# Tuning a nanobody against a DUF6471 protein

The starting nanobody sits against a largely helical site on a DUF6471 domain-containing protein from Gammaproteobacteria, using all three CDR loops and part of its framework. All structures and binding effects here are computed rather than measured, so they may be mistaken.

Target sequence: MNPDQNIKNRHSLSPYKLAITRYIRSSLALKGMKYEDLSMALDKKGICMTPENLRSKTHKGMFSADLFAVIVDVLELEDTALQEILKQVKNV

Starting nanobody: QVQLVESGGGLVQAGGSLRLSCAASRSLSDDYVVGWYRQAPGKQRELVADIFGEDSTNYADSVKGRFTIARDNAKNTAYLQMNSLKPEDTAVYYCNADLDDGTGENLWGQGTQVTVSS

Numbering is sequential along each chain, with no antibody scheme. The binder's Asp50 and Asp98 form salt bridges with target Arg22 and Arg25, respectively, while its framework Tyr37 covers target Ala29 and Leu30. Each variant is compared with the parent sequence, meaning the best design so far.

## I51V+F52I+D98V

This variant scores below the starting design. In the parent sequence, CDR2's Ile51 grazes target Arg22, Phe52 rests against target Leu18, and CDR3's Asp98 pairs with target Arg25. The variant cannot be placed reliably. Losing the charge is a plausible cause, though the swaps are not separated.

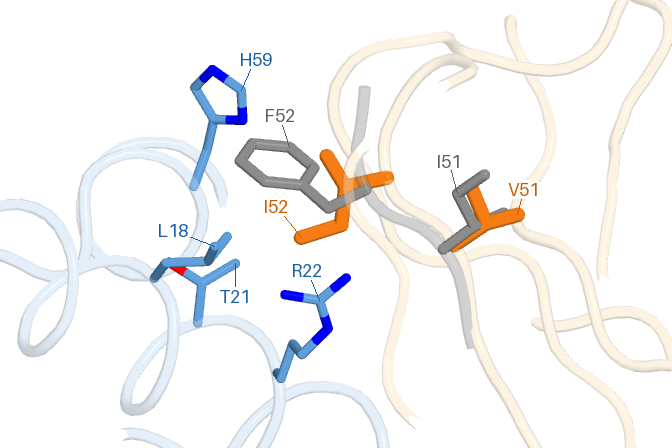
F52I+I51V, with old side chains gray, new ones orange, and target Leu18, Thr21, Arg22 and His59 blue. Here and below, any dashes link polar atoms that lie close in one sampled model; some don't hold up in repeat predictions, and the text doesn't count them.

## S56R+D98S+D100E

Predicted affinity is lower with these swaps. They put a positive charge where CDR2's Ser56 hydrogen-bonds to target Arg22, remove the acid facing target Arg25, and lengthen a CDR3 residue that skims target Arg55. No dependable binding mode emerges, perhaps because the charges match less well.

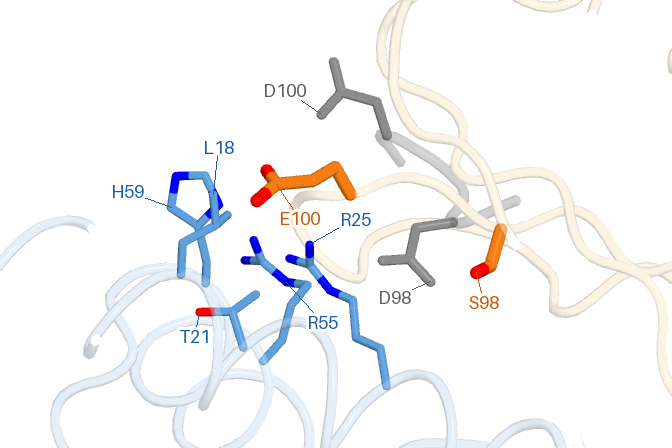
D98S+D100E near target Arg25, Arg55 and His59.

## S56V

S56V alone is inferior by the score, and its placement is uncertain. Short, branched valine may give up serine's side-chain hydrogen bond to target Arg22 without reaching anything in return.

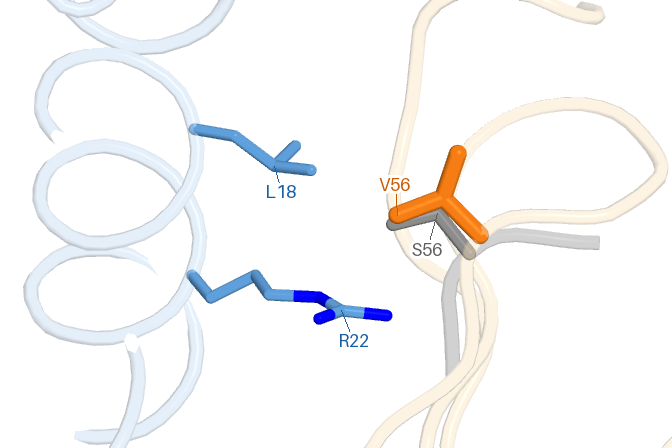
S56V beside target Leu18 and Arg22.

## S56Y+D100K

This pair scores above the start and becomes the parent sequence. Binder Tyr56 trades hydrogen bonds to target Arg22 for contact with target Leu18, a nonpolar partner suited to its ring. CDR1's Tyr32 also settles against target Arg55 and His59. Binder Lys100 finds no lasting partner, but neither swap is tested alone.

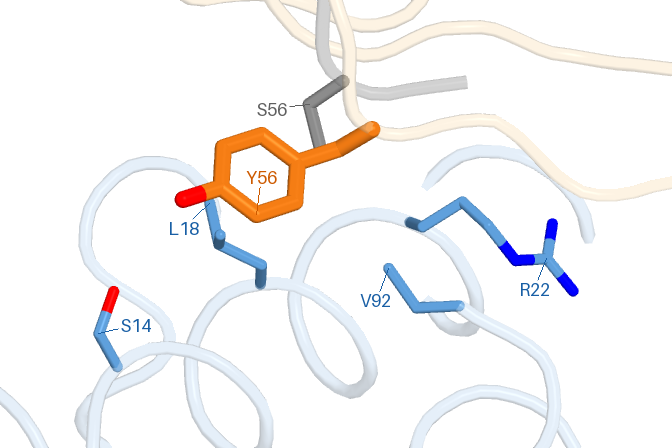
S56Y among target Ser14, Leu18, Arg22 and Val92.

## D31M+D98R

By the model, this variant is far less likely to bind. CDR1's Asp31 normally touches target His59 and bonds to it through the backbone, while binder Asp98 pairs with target Arg25. No credible complex results, possibly because the new arginine repels the target's.

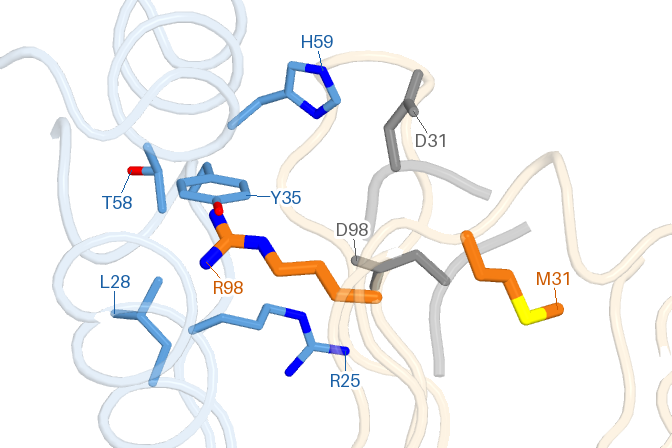
D98R+D31M laid onto the parent pose, near target Arg25, Tyr35 and His59.

## N58L+D98Y

N58L+D98Y scores far below the parent sequence. CDR2's Asn58 lies against target Arg22 and Gln88 beforehand, but the new contacts cannot be trusted. Tyrosine cannot replace the salt bridge to target Arg25, which again makes the loss of binder Asp98 a suspect.

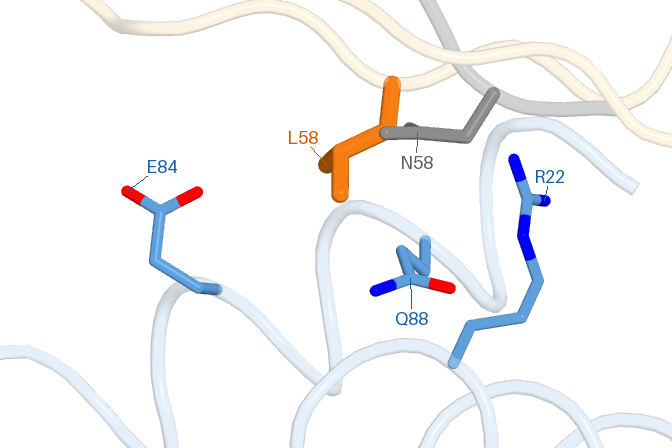
N58L near target Arg22, Glu84 and Gln88.

## N106Y

Predicted affinity is much higher with N106Y, which is carried forward. CDR3's Asn106 only hydrogen-bonds to the backbone of target Met33. Tyrosine bonds to the backbones of both target Leu28 and Met33, and nestles among those residues, Arg25, Ala29 and Lys34. Framework Tyr37 and Arg45 also gain contact with target Ser26 and Leu30. The site appears to suit a large ring with a polar tip.

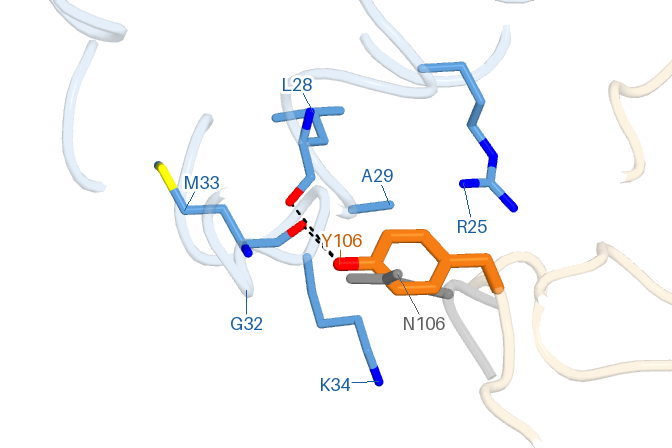
N106Y among target Arg25, Leu28, Ala29, Met33 and Lys34.

## Y32L+Y106Q

This variant is markedly inferior by the score. Binder Leu32 keeps target His59 but loses Arg55. Binder Gln106 engages only target Arg25, giving up the tyrosine's broad contact. New hydrogen bonds from binder Asp31 and Val33 apparently cannot make up for the missing rings.

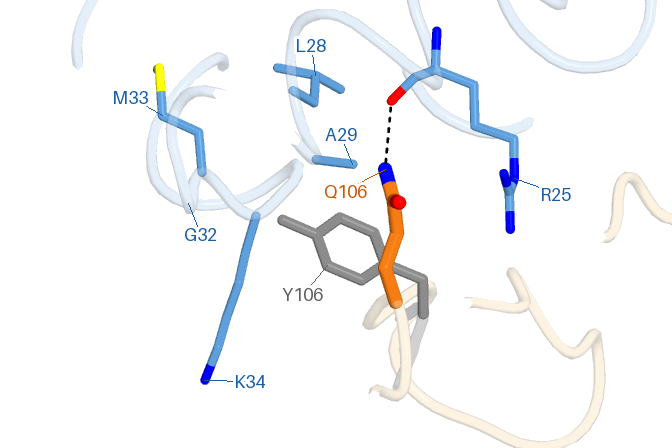
Y106Q with target Arg25, Leu28, Ala29 and Met33.

## D31E+D50S

These swaps leave predicted affinity far lower. Binder Glu31 retains its backbone bond to target His59, with less packing. CDR2's Ser50 merely brushes target Arg22, and binder Thr57 loses its backbone bond to that arginine. The missing salt bridge at binder position 50 seems the likelier cause.

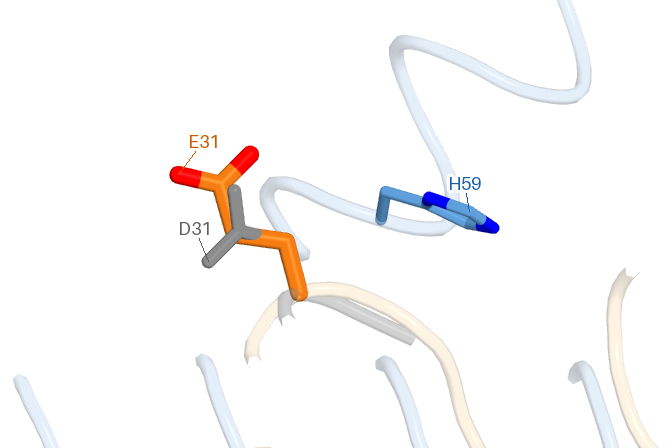
D31E beside target His59.

## L28I+F52Q

The pair is superior by the score, and both swaps stay. CDR1 position 28 makes no sustained contact before or after. Binder Gln52 keeps target Leu18, adds Thr21 and hydrogen-bonds to the His59 backbone, which a phenylalanine side chain cannot do. Binder Asp98 gains bonds to target Tyr35 and Arg55, while Val33 takes over from Asp31 in bonding to target His59. This richer polar network may explain the gain.

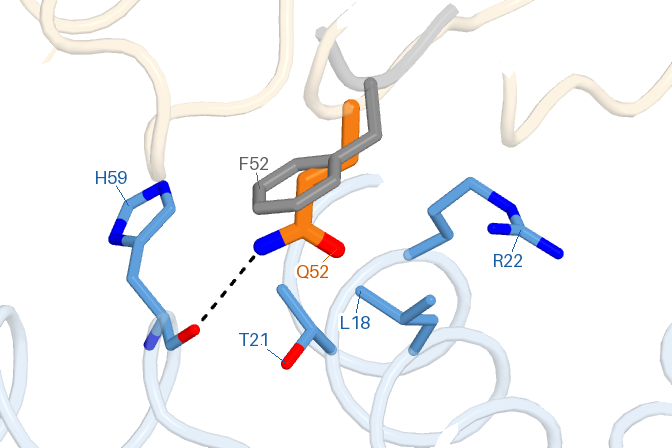
F52Q among target Leu18, Thr21, Arg22 and His59.

## D50G+N58F

The model rates this variant much less likely to bind. The nanobody shifts pose, with its Phe58 meeting target Ser26 and Leu30 instead of Gln88. Binder Gly50 has no side chain to hold target Arg22, so the shift may reflect a lost anchor.

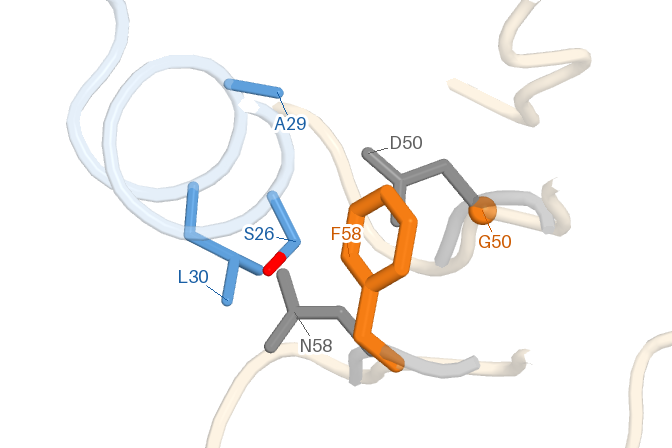
N58F+D50G near target Ser26, Ala29 and Leu30, with the old binder laid onto the new pose.

## N58L+K100D+G104S

This variant scores above the parent sequence and replaces it. Binder Leu58 keeps contact with target Gln88, and position 100 returns to aspartate, still without a stable partner. Where CDR3's Gly104 only skims target Tyr35 and Arg55, serine meets target Pro51 and hydrogen-bonds to Glu52. Its hydroxyl plausibly helps, though the gain belongs to the combination.

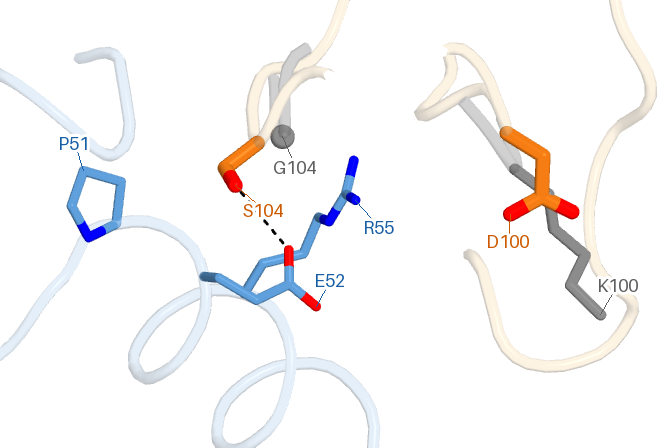
G104S+K100D near target Pro51, Glu52 and Arg55.

## D98E

Predicted affinity is far lower with D98E alone. The parent's Asp98 bridges target Arg25 and Arg55 and hydrogen-bonds to Tyr35 and His59. Glutamate keeps these bonds except the Arg55 bridge, and binder Val33 loses target His59. Since the charge is unchanged, the extra methylene probably upsets a closely fitted network.

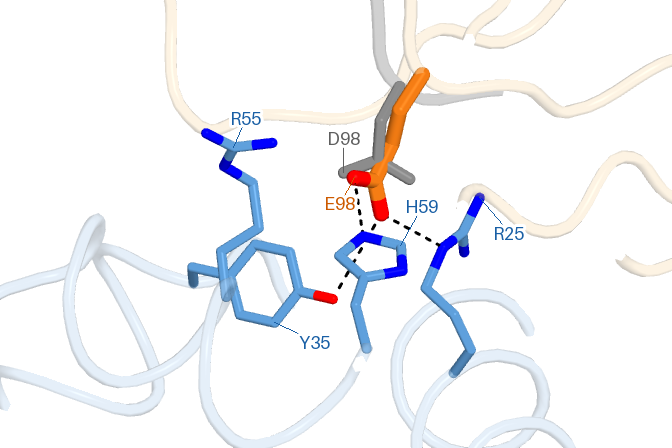
D98E among target Arg25, Tyr35, Arg55 and His59.

## V33L+N96I+Y106F

Together these score far below the parent sequence, with no trustworthy placement. Leucine enlarges CDR1's Val33, which fits against target Arg25 and His59. Isoleucine cannot reproduce the hydrogen bond from CDR3's Asn96 to target Arg25, and Phe106 lacks a hydroxyl to offer the target backbone. Any of these could contribute.

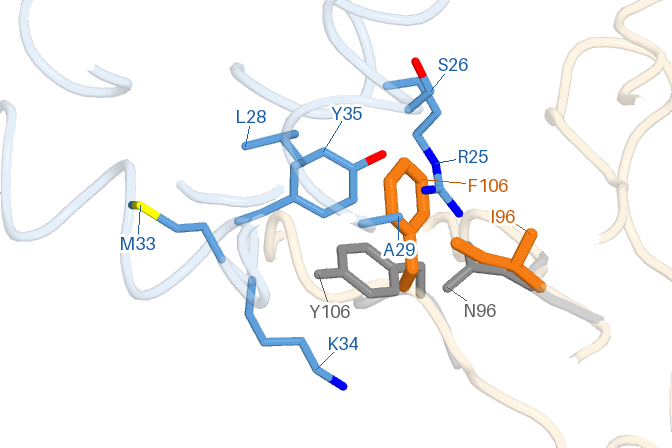
Y106F+N96I laid onto the parent pose, near target Arg25, Leu28 and Met33.

## D50L+T103V+E105D

Binding is much less likely for this variant, by the model. Binder Asp50 normally holds target Arg22, while in CDR3 the Thr103 backbone bonds to target Arg55 and Glu105 reaches the backbone of target Tyr35 and Glu36. Lost charge and shorter reach are possible causes, but the new complex is too uncertain to tell.

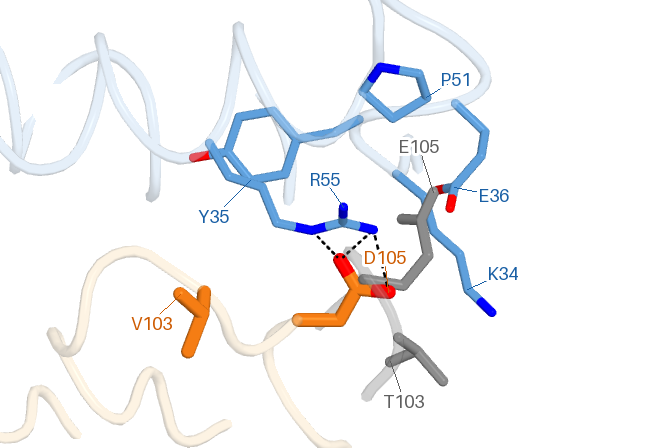
E105D+T103V near target Lys34, Tyr35, Glu36 and Arg55.

## D31N+Y32T+N96S

By the score, this variant is greatly inferior. In the parent sequence, Asp31 hardly meets target His59, whereas Tyr32 lies against target Arg55 and His59, and Asn96 bonds to target Arg25. Threonine and serine may be too short to substitute, although no reliable structure confirms it.

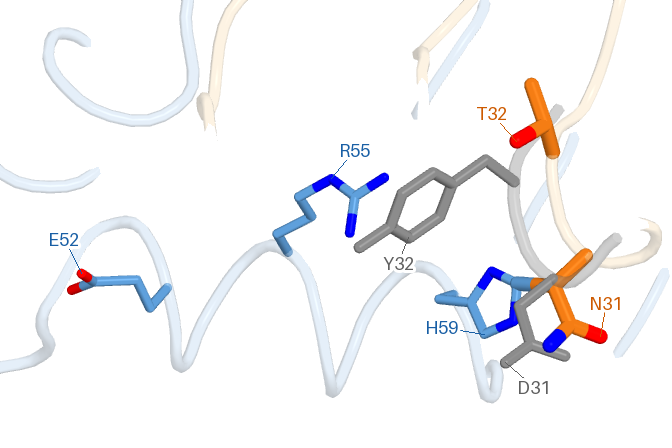
Y32T+D31N near target Glu52, Arg55 and His59.

## T103Q+Y106K

This pair scores far below the parent sequence and finds no convincing fit. Binder Thr103 reaches target Arg55 through its backbone, which glutamine could in principle preserve. The stronger suspect is binder Lys106, which replaces a well-surrounded ring with a positive charge near target Arg25 and Lys34.

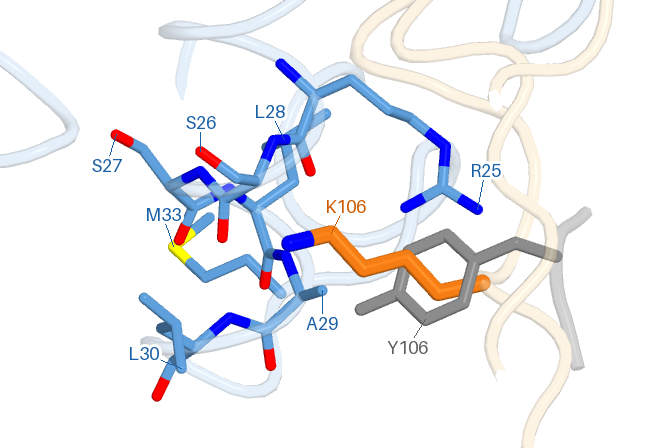
Y106K laid onto the parent pose, near target Arg25, Leu28, Ala29 and Met33.

## L28I+F52Q+S56Y+N58L+G104S+N106Y

The best design overall carries these swaps. It scores far above the start, and its interface is predicted with confidence.

Final nanobody: QVQLVESGGGLVQAGGSLRLSCAASRSISDDYVVGWYRQAPGKQRELVADIQGEDYTLYADSVKGRFTIARDNAKNTAYLQMNSLKPEDTAVYYCNADLDDGTSEYLWGQGTQVTVSS

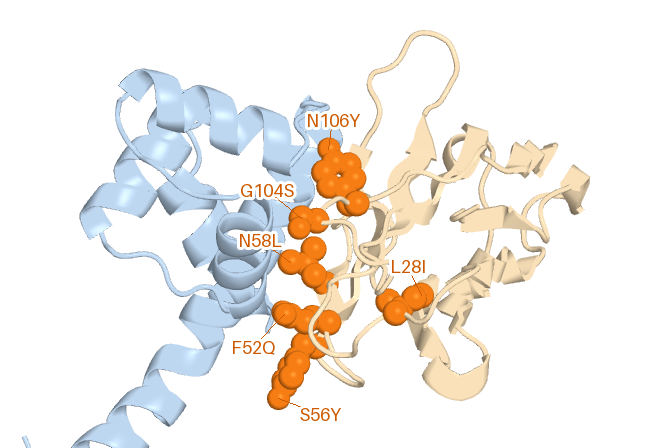
The final complex, with the target pale blue, the binder pale orange and changed side chains as orange spheres.

## What this target wants

The predictions favor aspartates facing the target's arginines: binder Asp50 for Arg22, and binder Asp98 for Arg25 and Arg55. They also favor tyrosine at binder position 106, the clearest single gain, where it combines broad packing with hydrogen bonds to the target backbone.

Combined swaps give weaker support for binder Tyr32 and Tyr56 as aromatic contacts, and for Gln52, Asn96, Ser104 and Glu105 as hydrogen-bonding partners. Framework Tyr37 and Trp108 cover target Ala29, and Asp61 pairs with target Lys87, but no variant tests them.

By the model, avoid removing either anchoring aspartate, lengthening Asp98 even to glutamate, or giving up the tyrosines at binder positions 32 and 106.